# Antibody variants against a DUF4248 domain-containing protein

The target is a DUF4248 domain-containing protein from Prevotellaceae.

Target sequence (residues carry no prefix): MENVNRMYSKTELGLLYFPDATDKDTARRHIMVWIKRCKPLWRELEGMGYDANTKYLPPKMVNAIFEYLGEPGC

Starting antibody Fv (heavy chain H: and light chain L:, each numbered sequentially): VH: EVQLVQSGAEVKKPGSSVKVSCKASGGTFSNYGYSWVRQAPGQGLEWMGVILPLLDLANYAQKFQGRVTITADESTSTAYMELSSLRSEDTAVYYCARSSGPLYRPLSLAYWGQGTLVTVSS VL: NFMLTQPHSVSESPGKTVTISCTRSSGSIEKYGVQWYQQRPGSAPTTVIYDNNKRLSGVPDRFSGSIDSSSNSASLTISGLKTEDEADYYCQSSDLFKLIAVFGGGTKLTVL

Predicted complex (target, then binder):
């Protein structure tokens, strides 16, 4: 059971998953590639209202990402 | 219990291909990374590549790029490694290994198959 | 890509403590993480330590892993050495962004 209680930016998530990326834009793009390749996750995010203009992900979307891709730092 | 059971030993001729299977049990198959690691006689461990089935994403060590293909079949919970254009120096024991946790740490190997001896000889 | 360097062999007496080192040539060993595997003769490898210092379930607490960031190295420490600890030990690290892993050359531990 996830304890996500705040919004995350896509950049913040990218850095959590890929702390060794060369810069924050690269980290953000890389996590988004993984999210989109995970088709069941991608379908859930789109069903929750995700679109290309989304910068901050509400707790529900973040919980879905952690469910599929694993919670970083645990 | 997590178990990785590999297919049996094979004897191959130079120039042919081999495909080794790795049937996984325990947990949801697609949630983990599955690596292939080989060990030639008297030598150390050599990482060949990985598949992340949930992402339909594989990557390979540069040494094997172009000769190795790693795939997964979710319906049978089985990962496969195929190595083509075999040479005598490909004689080795081939291991599959599963990550400890979900895709966040897919190269943190926790569970190992028993190994499959592939012998390449004329 | 990077390399991991281990001593070729180490030896020590039963009951004593041995430390096996693993040095990463580029990129922070701490950030990328280190795993340690044990391989007894004729057997498949088994995981002893993952993610720098976490023991896999069933591994005795006399096995421990540590990181020295200043030398960009990891260590596997085995205290209270037993004859059954005689094995080859491999460190392994990765680059998750590139999705590659690299093994060290391995260390033969002899318990005399």
């Amino acid at each position: 059971m996830e304890n996500v209680n705040r919004m995350y930016s896509k950049t913040e998530l990218g850095l959590l998953y890929f702390p060794d990326a060369t810069d924050k834009d690269t980290a953000r793009r890389h996590i988004m590639v993984w999210i989109k390749r995970c088709k069941p996750l991608w379908r859930e995010l789109e069903g929750m209202g995700y679109d290309a203009n989304t910068k901050y992900l509400p707790p529900k979307m973040v919980n879905a990402i952690f469910e599929y891709l694993g919670e970083p730092g645990c | 219990e997590v178990q990785l059971v590999q297919s049996g030993a094979e004897v191959k001729k130079p120039g042919s291909s081999v495909k080794v299977s790795c049937k996984a049990s325990g947990g949801t198959f697609s949630n983990y990374g599955y690596s292939w690691v080989r060990q030639a006689p008297g030598q150390g461990l050599e990482w060949m590549g990985v598949i992340l089935p949930l992402l339909d994403l594989a990557n390979y060590a540069q040494k094997f790029q172009g000769r190795v293909t790693i795939t997964a079949d979710e319906s049978t919970s089985t990962a496969y490694m195929e190595l083509s254009s075999l040479r005598s120096e490909d004689t080795a024991v081939y291991y599959c290994a599963r990550s400890s946790g979900p895709l966040y740490r897919p190269l943190s190997l926790a569970y190992w198959g028993q190994g499959t001896l592939v012998t390449v000889s004329s | 890509n990077f390399m991991l360097t281990q001593p070729h062999s180490v030896s020590e007496s039963p009951g004593k403590t041995v430390t096996i080192s693993c040095t990463r040539s580029s990129g922070s060993i701490e950030k990328y993480g280190v795993q340690w595997y044990q391989q007894r003769p004729g057997s498949a490898p088994t995981t002893v330590i993952y993610d720098n210092n976490k023991r896999l379930s069933g591994v005795p607490d006399r096995f421990s892993g540590s990181i020295d960031s200043s030398s960009n190295s990891a260590s596997l420490t085995i205290s209270g050495l037993k004859t059954e600890d005689e094995a080859d030990y491999y460190c392994q690290s990765s680059d998750l962004f590139k999705l590659i892993a690299v093994f060290g050359g391995g260390t033969k531990l002899t318990v005399l």

Every structure here is predicted, and every binding outcome is computed from those models rather than measured.

## 1. H:L55Q

H:L55Q is predicted to impair binding severely relative to the starting design, our initial template. In CDR-H2, H:L55 rests against W34, R37 and C38, and its backbone hydrogen-bonds to R37. The glutamine design yields no reliable pose, but a polar amide is plausibly a poor substitute on this largely nonpolar patch. Leucine stays.

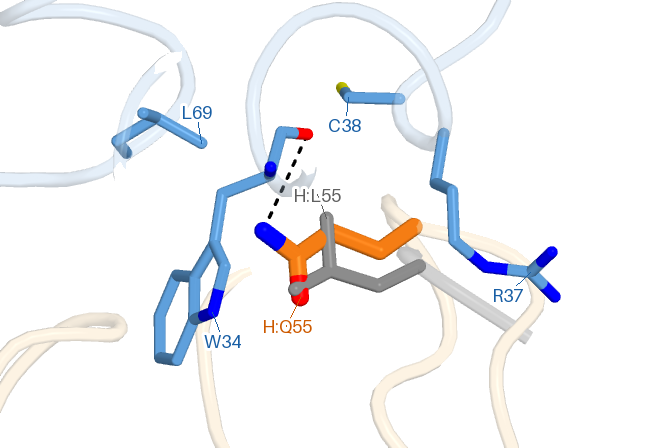
H:L55Q, with the old side chain in gray, the new one in orange, and target residues W34, R37, C38 and L69 in blue. The close-ups each come from a single predicted structure, whose polar contacts are dashed; the text follows the consensus of the predictions, so the two can differ.

## 2. H:L55M

With H:L55M, the design ranks lower than the template. Methionine is hydrophobic, yet the complex cannot be modelled with confidence. Its longer, more flexible side chain may fit W34, R37 and C38 less snugly than branched leucine, which suggests that hydrophobicity alone is insufficient.

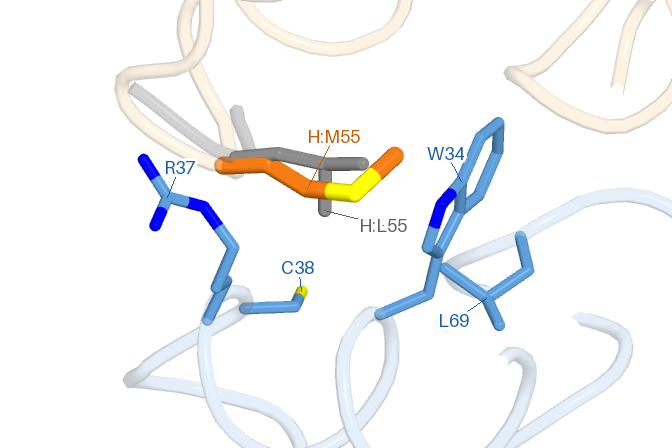
H:L55M beside target residues W34, R37, C38 and L69.

## 3. H:L54Y

The neighbouring mutation H:L54Y ranks far lower. In the template, this CDR-H2 leucine lies against C38 and P40. No dependable pose emerges for tyrosine, so we can only infer that its larger, rigid ring or its hydroxyl is hard to accommodate.

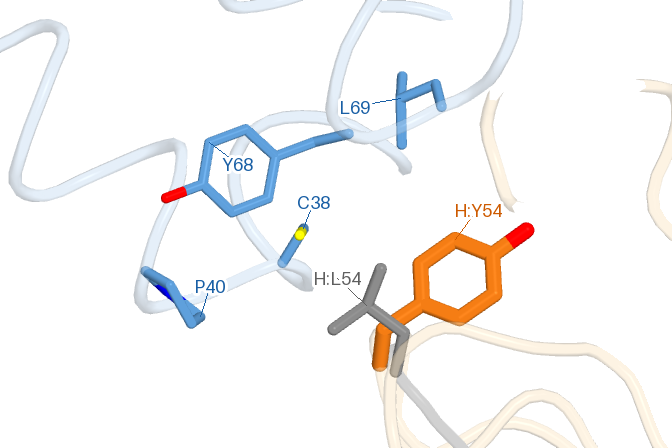
H:L54Y with target residues C38, P40, Y68 and L69.

## 4. H:L55V

Predicted binding weakens with H:L55V, and the binder's placement is again uncertain. Valine is shorter than leucine and branches closer to the backbone, so it may fail to span W34, R37 and C38. Both nonpolar replacements cost less than glutamine, consistent with a position that depends on hydrophobicity as well as shape.

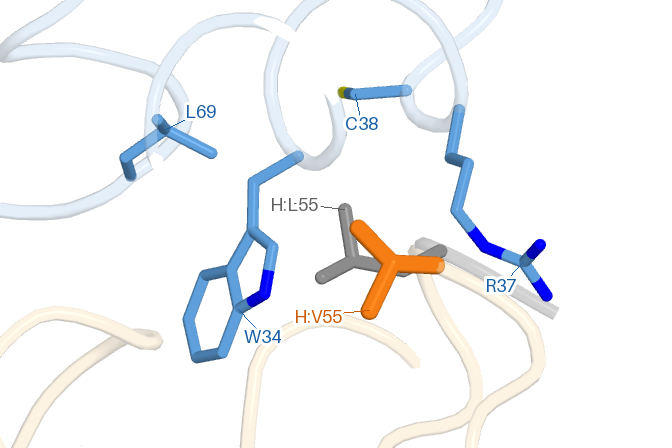
H:L55V near target residues W34, R37, C38 and L69.

## 5. H:L103P

H:L103P, in CDR-H3, is predicted to improve binding greatly. The leucine only grazes W34 and L69, and the proline only grazes G70, so direct packing explains little. Elsewhere, H:L57 gains contact with W34 and H:R105 hydrogen-bonds to the E71 backbone, while H:Y104 loses its backbone bond with L69 and its packing against G70.

Proline restricts backbone rotation and may hold the loop in a shape that suits the target. This design becomes the template.

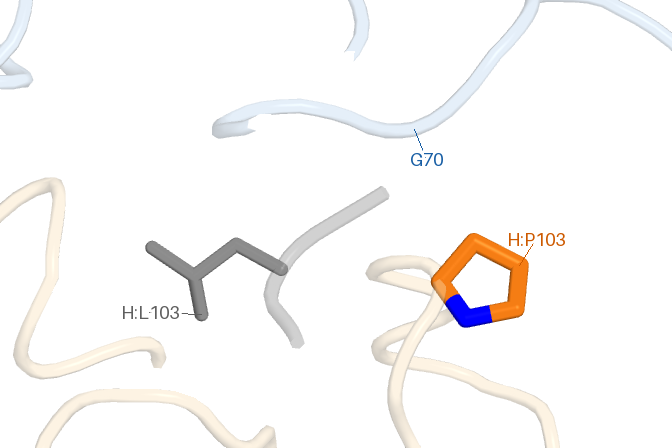
H:L103P near target residue G70, with the old binder superimposed on the new pose.

## 6. L:L96V

L:L96V ranks below the new template and is set aside. Both side chains at this CDR-L3 position meet the aromatic residues F18 and W34, although the shorter valine may cover them less fully.

The surrounding changes are mixed. H:L52, H:P103 and H:Y104 gain packing, and L:D95 no longer sits close to the similarly charged D20. However, H:L57 loses W34 and H:R105 loses its bond to E71, so no single contact clearly accounts for the drop.

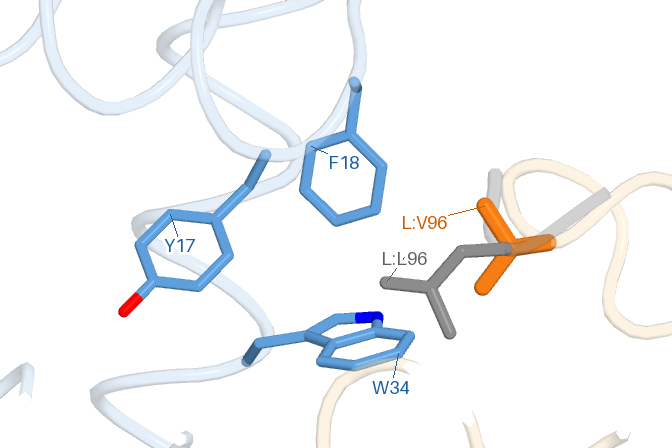
L:L96V with target residues Y17, F18 and W34.

## 7. L:F97M

L:F97M is predicted to impair binding sharply. The CDR-L3 phenylalanine nestles among F18, A21, T26 and H30, with its backbone hydrogen-bonded to H30. Methionine still reaches F18, A21 and H30 but gives up T26 and the hydrogen bond.

Although H:P103 gains packing against G70, H:L57 and L:L99 lose W34, and H:R105 loses its E71 bond. A flexible, unbranched side chain may anchor the loop less firmly. The template keeps phenylalanine.

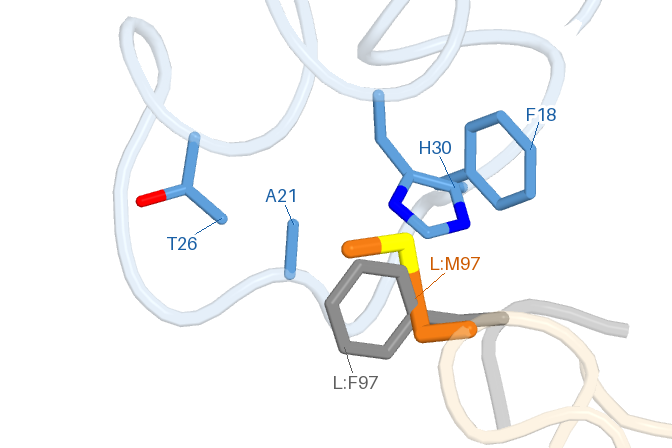
L:F97M among target residues F18, A21, T26 and H30.

## 8. L:K31N

The design carrying L:K31N ranks higher. In CDR-L1, lysine makes only glancing contact with G73, whereas asparagine sits against P19 and hydrogen-bonds to D20. A short amide seems well matched to this target loop, since it can donate a hydrogen bond without immobilizing a long side chain. The mutation joins H:L103P in the template.

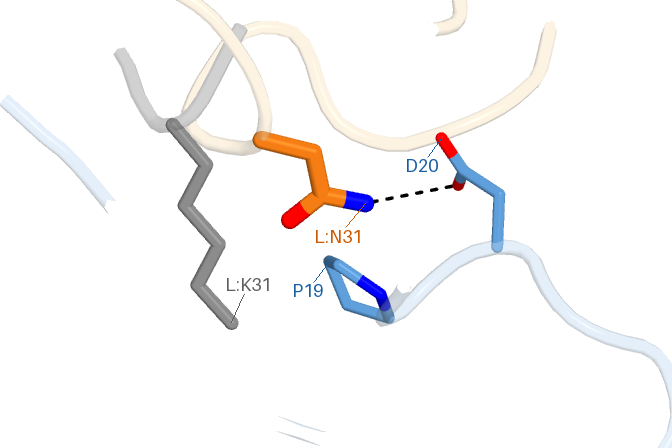
L:K31N beside target residues P19 and D20.

## 9. H:R105Y

A large loss in predicted binding follows H:R105Y. In the template, this CDR-H3 arginine hydrogen-bonds to the backbone of E71 and G73, near the target's C-terminus. The tyrosine design has no trustworthy pose. Arginine's guanidinium group can bridge backbone carbonyls, an arrangement that a phenol probably cannot reproduce, and arginine is retained.

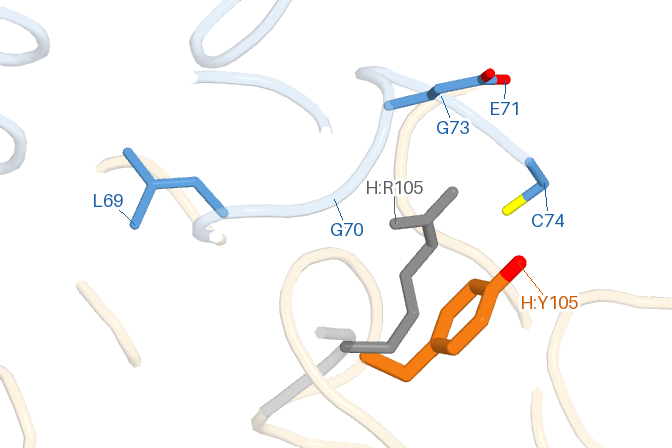
H:R105Y overlaid on the earlier design's pose, with target residues L69, G70, E71, G73 and C74.

## 10. H:N31T

H:N31T leaves the ranking essentially unchanged. Neither asparagine nor threonine at this CDR-H1 position makes a persistent contact with the target, which probably explains why exchanging these small polar residues matters little. The mutation is not carried forward.

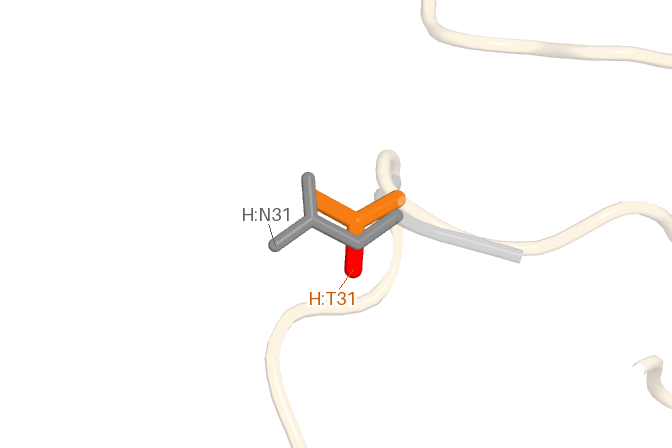
H:N31T, with no target residue near enough to be drawn.

## 11. H:P106A

H:P106A is predicted to improve binding. Neither residue at this CDR-H3 position steadily touches the target, so the effect appears indirect. New packing forms between H:L52 and W34, H:L54 and P40, and H:P102 and L69. Meanwhile, H:Y104 loses packing against L69, and the hydrogen bonds from H:R105 to E71 and from L:N31 to D20 disappear.

Removing proline's constraint may let the heavy chain settle more favorably against the nonpolar surface. The template now carries H:L103P, L:K31N and H:P106A.

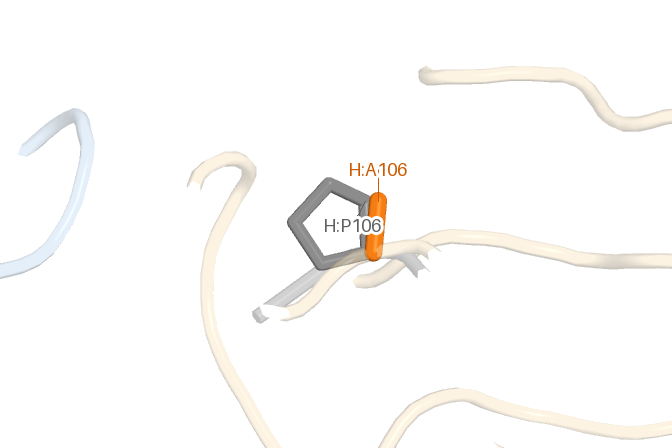
H:P106A, with no target residue within drawing range.

## 12. L:F97Y

L:F97Y ranks about level with the template, which stays as it is. Tyrosine preserves the packing against F18, A21, T26 and H30, along with the backbone hydrogen bond to H30. The ring apparently does the same job, and the added hydroxyl brings no evident benefit or penalty.

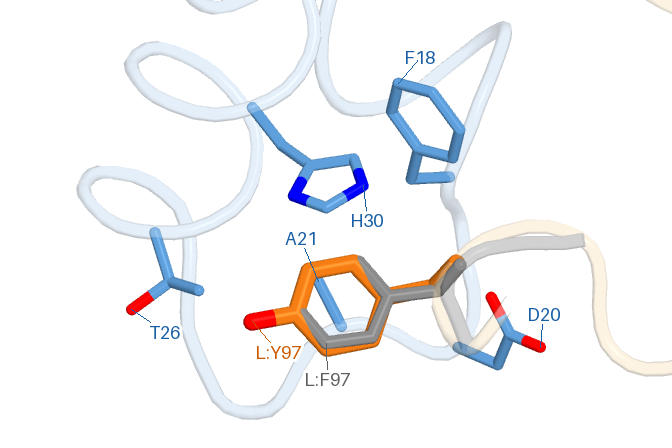
L:F97Y with target residues F18, D20, A21, T26 and H30.

## 13. H:L52W

Introducing H:L52W lowers the design's rank. The CDR-H2 leucine leans against W34, but tryptophan finds no lasting target contact, and H:L55 also loses its packing against R37. The bulky indole may not fit the space leucine occupies and may disturb the loop around it. Leucine is kept.

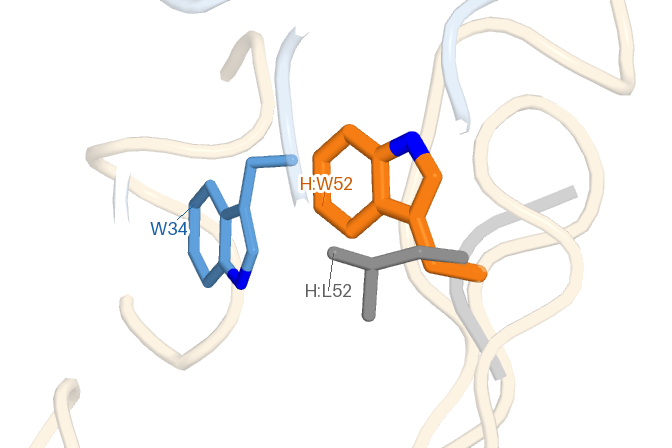
H:L52W and target residue W34.

## 14. H:Y104D

H:Y104D is expected to impair binding heavily. This CDR-H3 tyrosine lies against Y17, G70, P72 and G73, shares a backbone hydrogen bond with L69, and also bonds to the G73 backbone.

The aspartate design cannot be placed reliably. A short, charged side chain would presumably forfeit the ring's broad packing and be costly to bury, especially near acidic E71. Tyrosine remains in the template.

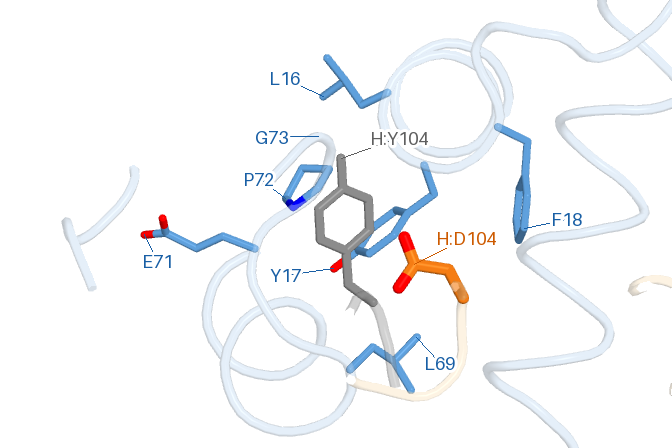
H:Y104D among target residues L16, Y17, F18, L69, E71, P72 and G73.

## 15. L:F97L

Predicted binding holds roughly steady with L:F97L, and the template is unchanged. Leucine keeps F18, A21 and H30, including the backbone hydrogen bond, although it misses T26 and H:L52 loses W34.

Neither an aromatic ring nor the T26 contact therefore seems essential. Phenylalanine, tyrosine and leucine all preserve the H30 bond that methionine loses, which may explain the difference, though methionine is assessed on an earlier template.

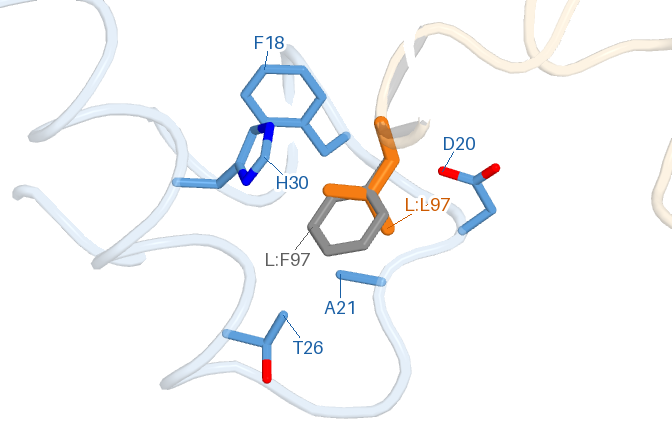
L:F97L beside target residues F18, D20, A21, T26 and H30.

## 16. H:L57V

H:L57V makes no appreciable difference to the ranking and is not adopted. The CDR-H2 leucine now only brushes W34 and R37, and valine brushes R37 alone. Elsewhere, H:L54 gains Y68 while H:L52 loses W34. So light a contact probably leaves room for a smaller hydrophobic side chain.

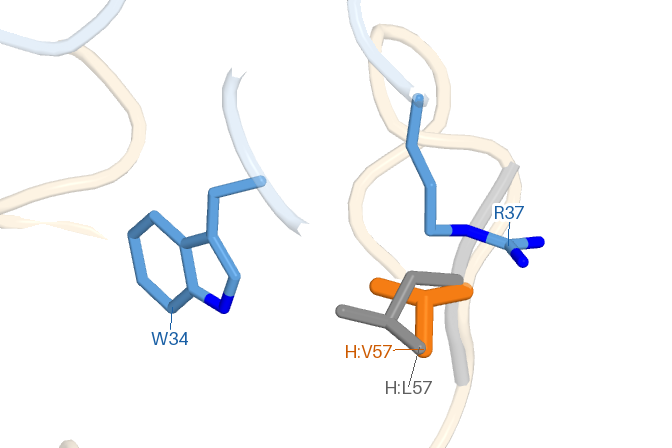
H:L57V near target residues W34 and R37.

## What this target wants from a binder

The best design overall combines H:L103P, L:K31N and H:P106A. It ranks far above the starting design, and its interface is modelled with confidence.

Final sequence: VH: EVQLVQSGAEVKKPGSSVKVSCKASGGTFSNYGYSWVRQAPGQGLEWMGVILPLLDLANYAQKFQGRVTITADESTSTAYMELSSLRSEDTAVYYCARSSGPPYRALSLAYWGQGTLVTVSS VL: NFMLTQPHSVSESPGKTVTISCTRSSGSIENYGVQWYQQRPGSAPTTVIYDNNKRLSGVPDRFSGSIDSSSNSASLTISGLKTEDEADYYCQSSDLFKLIAVFGGGTKLTVL

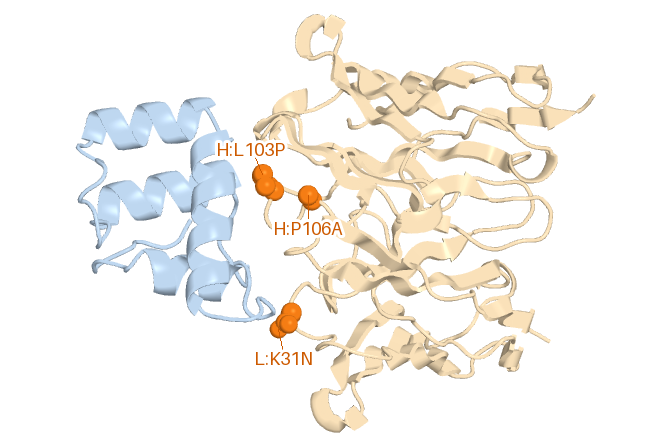
The whole final complex, with the target in pale blue, the binder in pale orange, and side chains that differ from the start as orange spheres.

Around W34, R37, C38 and P40, the predictions favor leucine at H:52, H:54 and H:55, supported by backbone hydrogen bonds from H:L55 and H:D56 to R37. Leucine is also preferred to valine at L:96, against F18 and W34. At L:97, phenylalanine, tyrosine and leucine serve about equally, each keeping the backbone bond to H30.

Along the target's C-terminal stretch, the models favor the broad ring of H:Y104 and the hydrogen-bond donors of H:R105, which reaches the C74 backbone in the final complex. Loop shape appears to matter as well: proline is preferred at H:103, where it ends up against W34 and L69, and alanine at H:106. Near P19 and D20, a short, neutral asparagine at L:31 is favored over lysine, alongside L:Y32, which contacts both target residues.

The predictions argue against bulky aromatics at H:52 and H:54, a polar, shorter or unbranched replacement at H:55, methionine at L:97, aspartate at H:104 and tyrosine at H:105. Conservative changes appear to be tolerated at H:31 and H:57, where contact with the target is light or absent.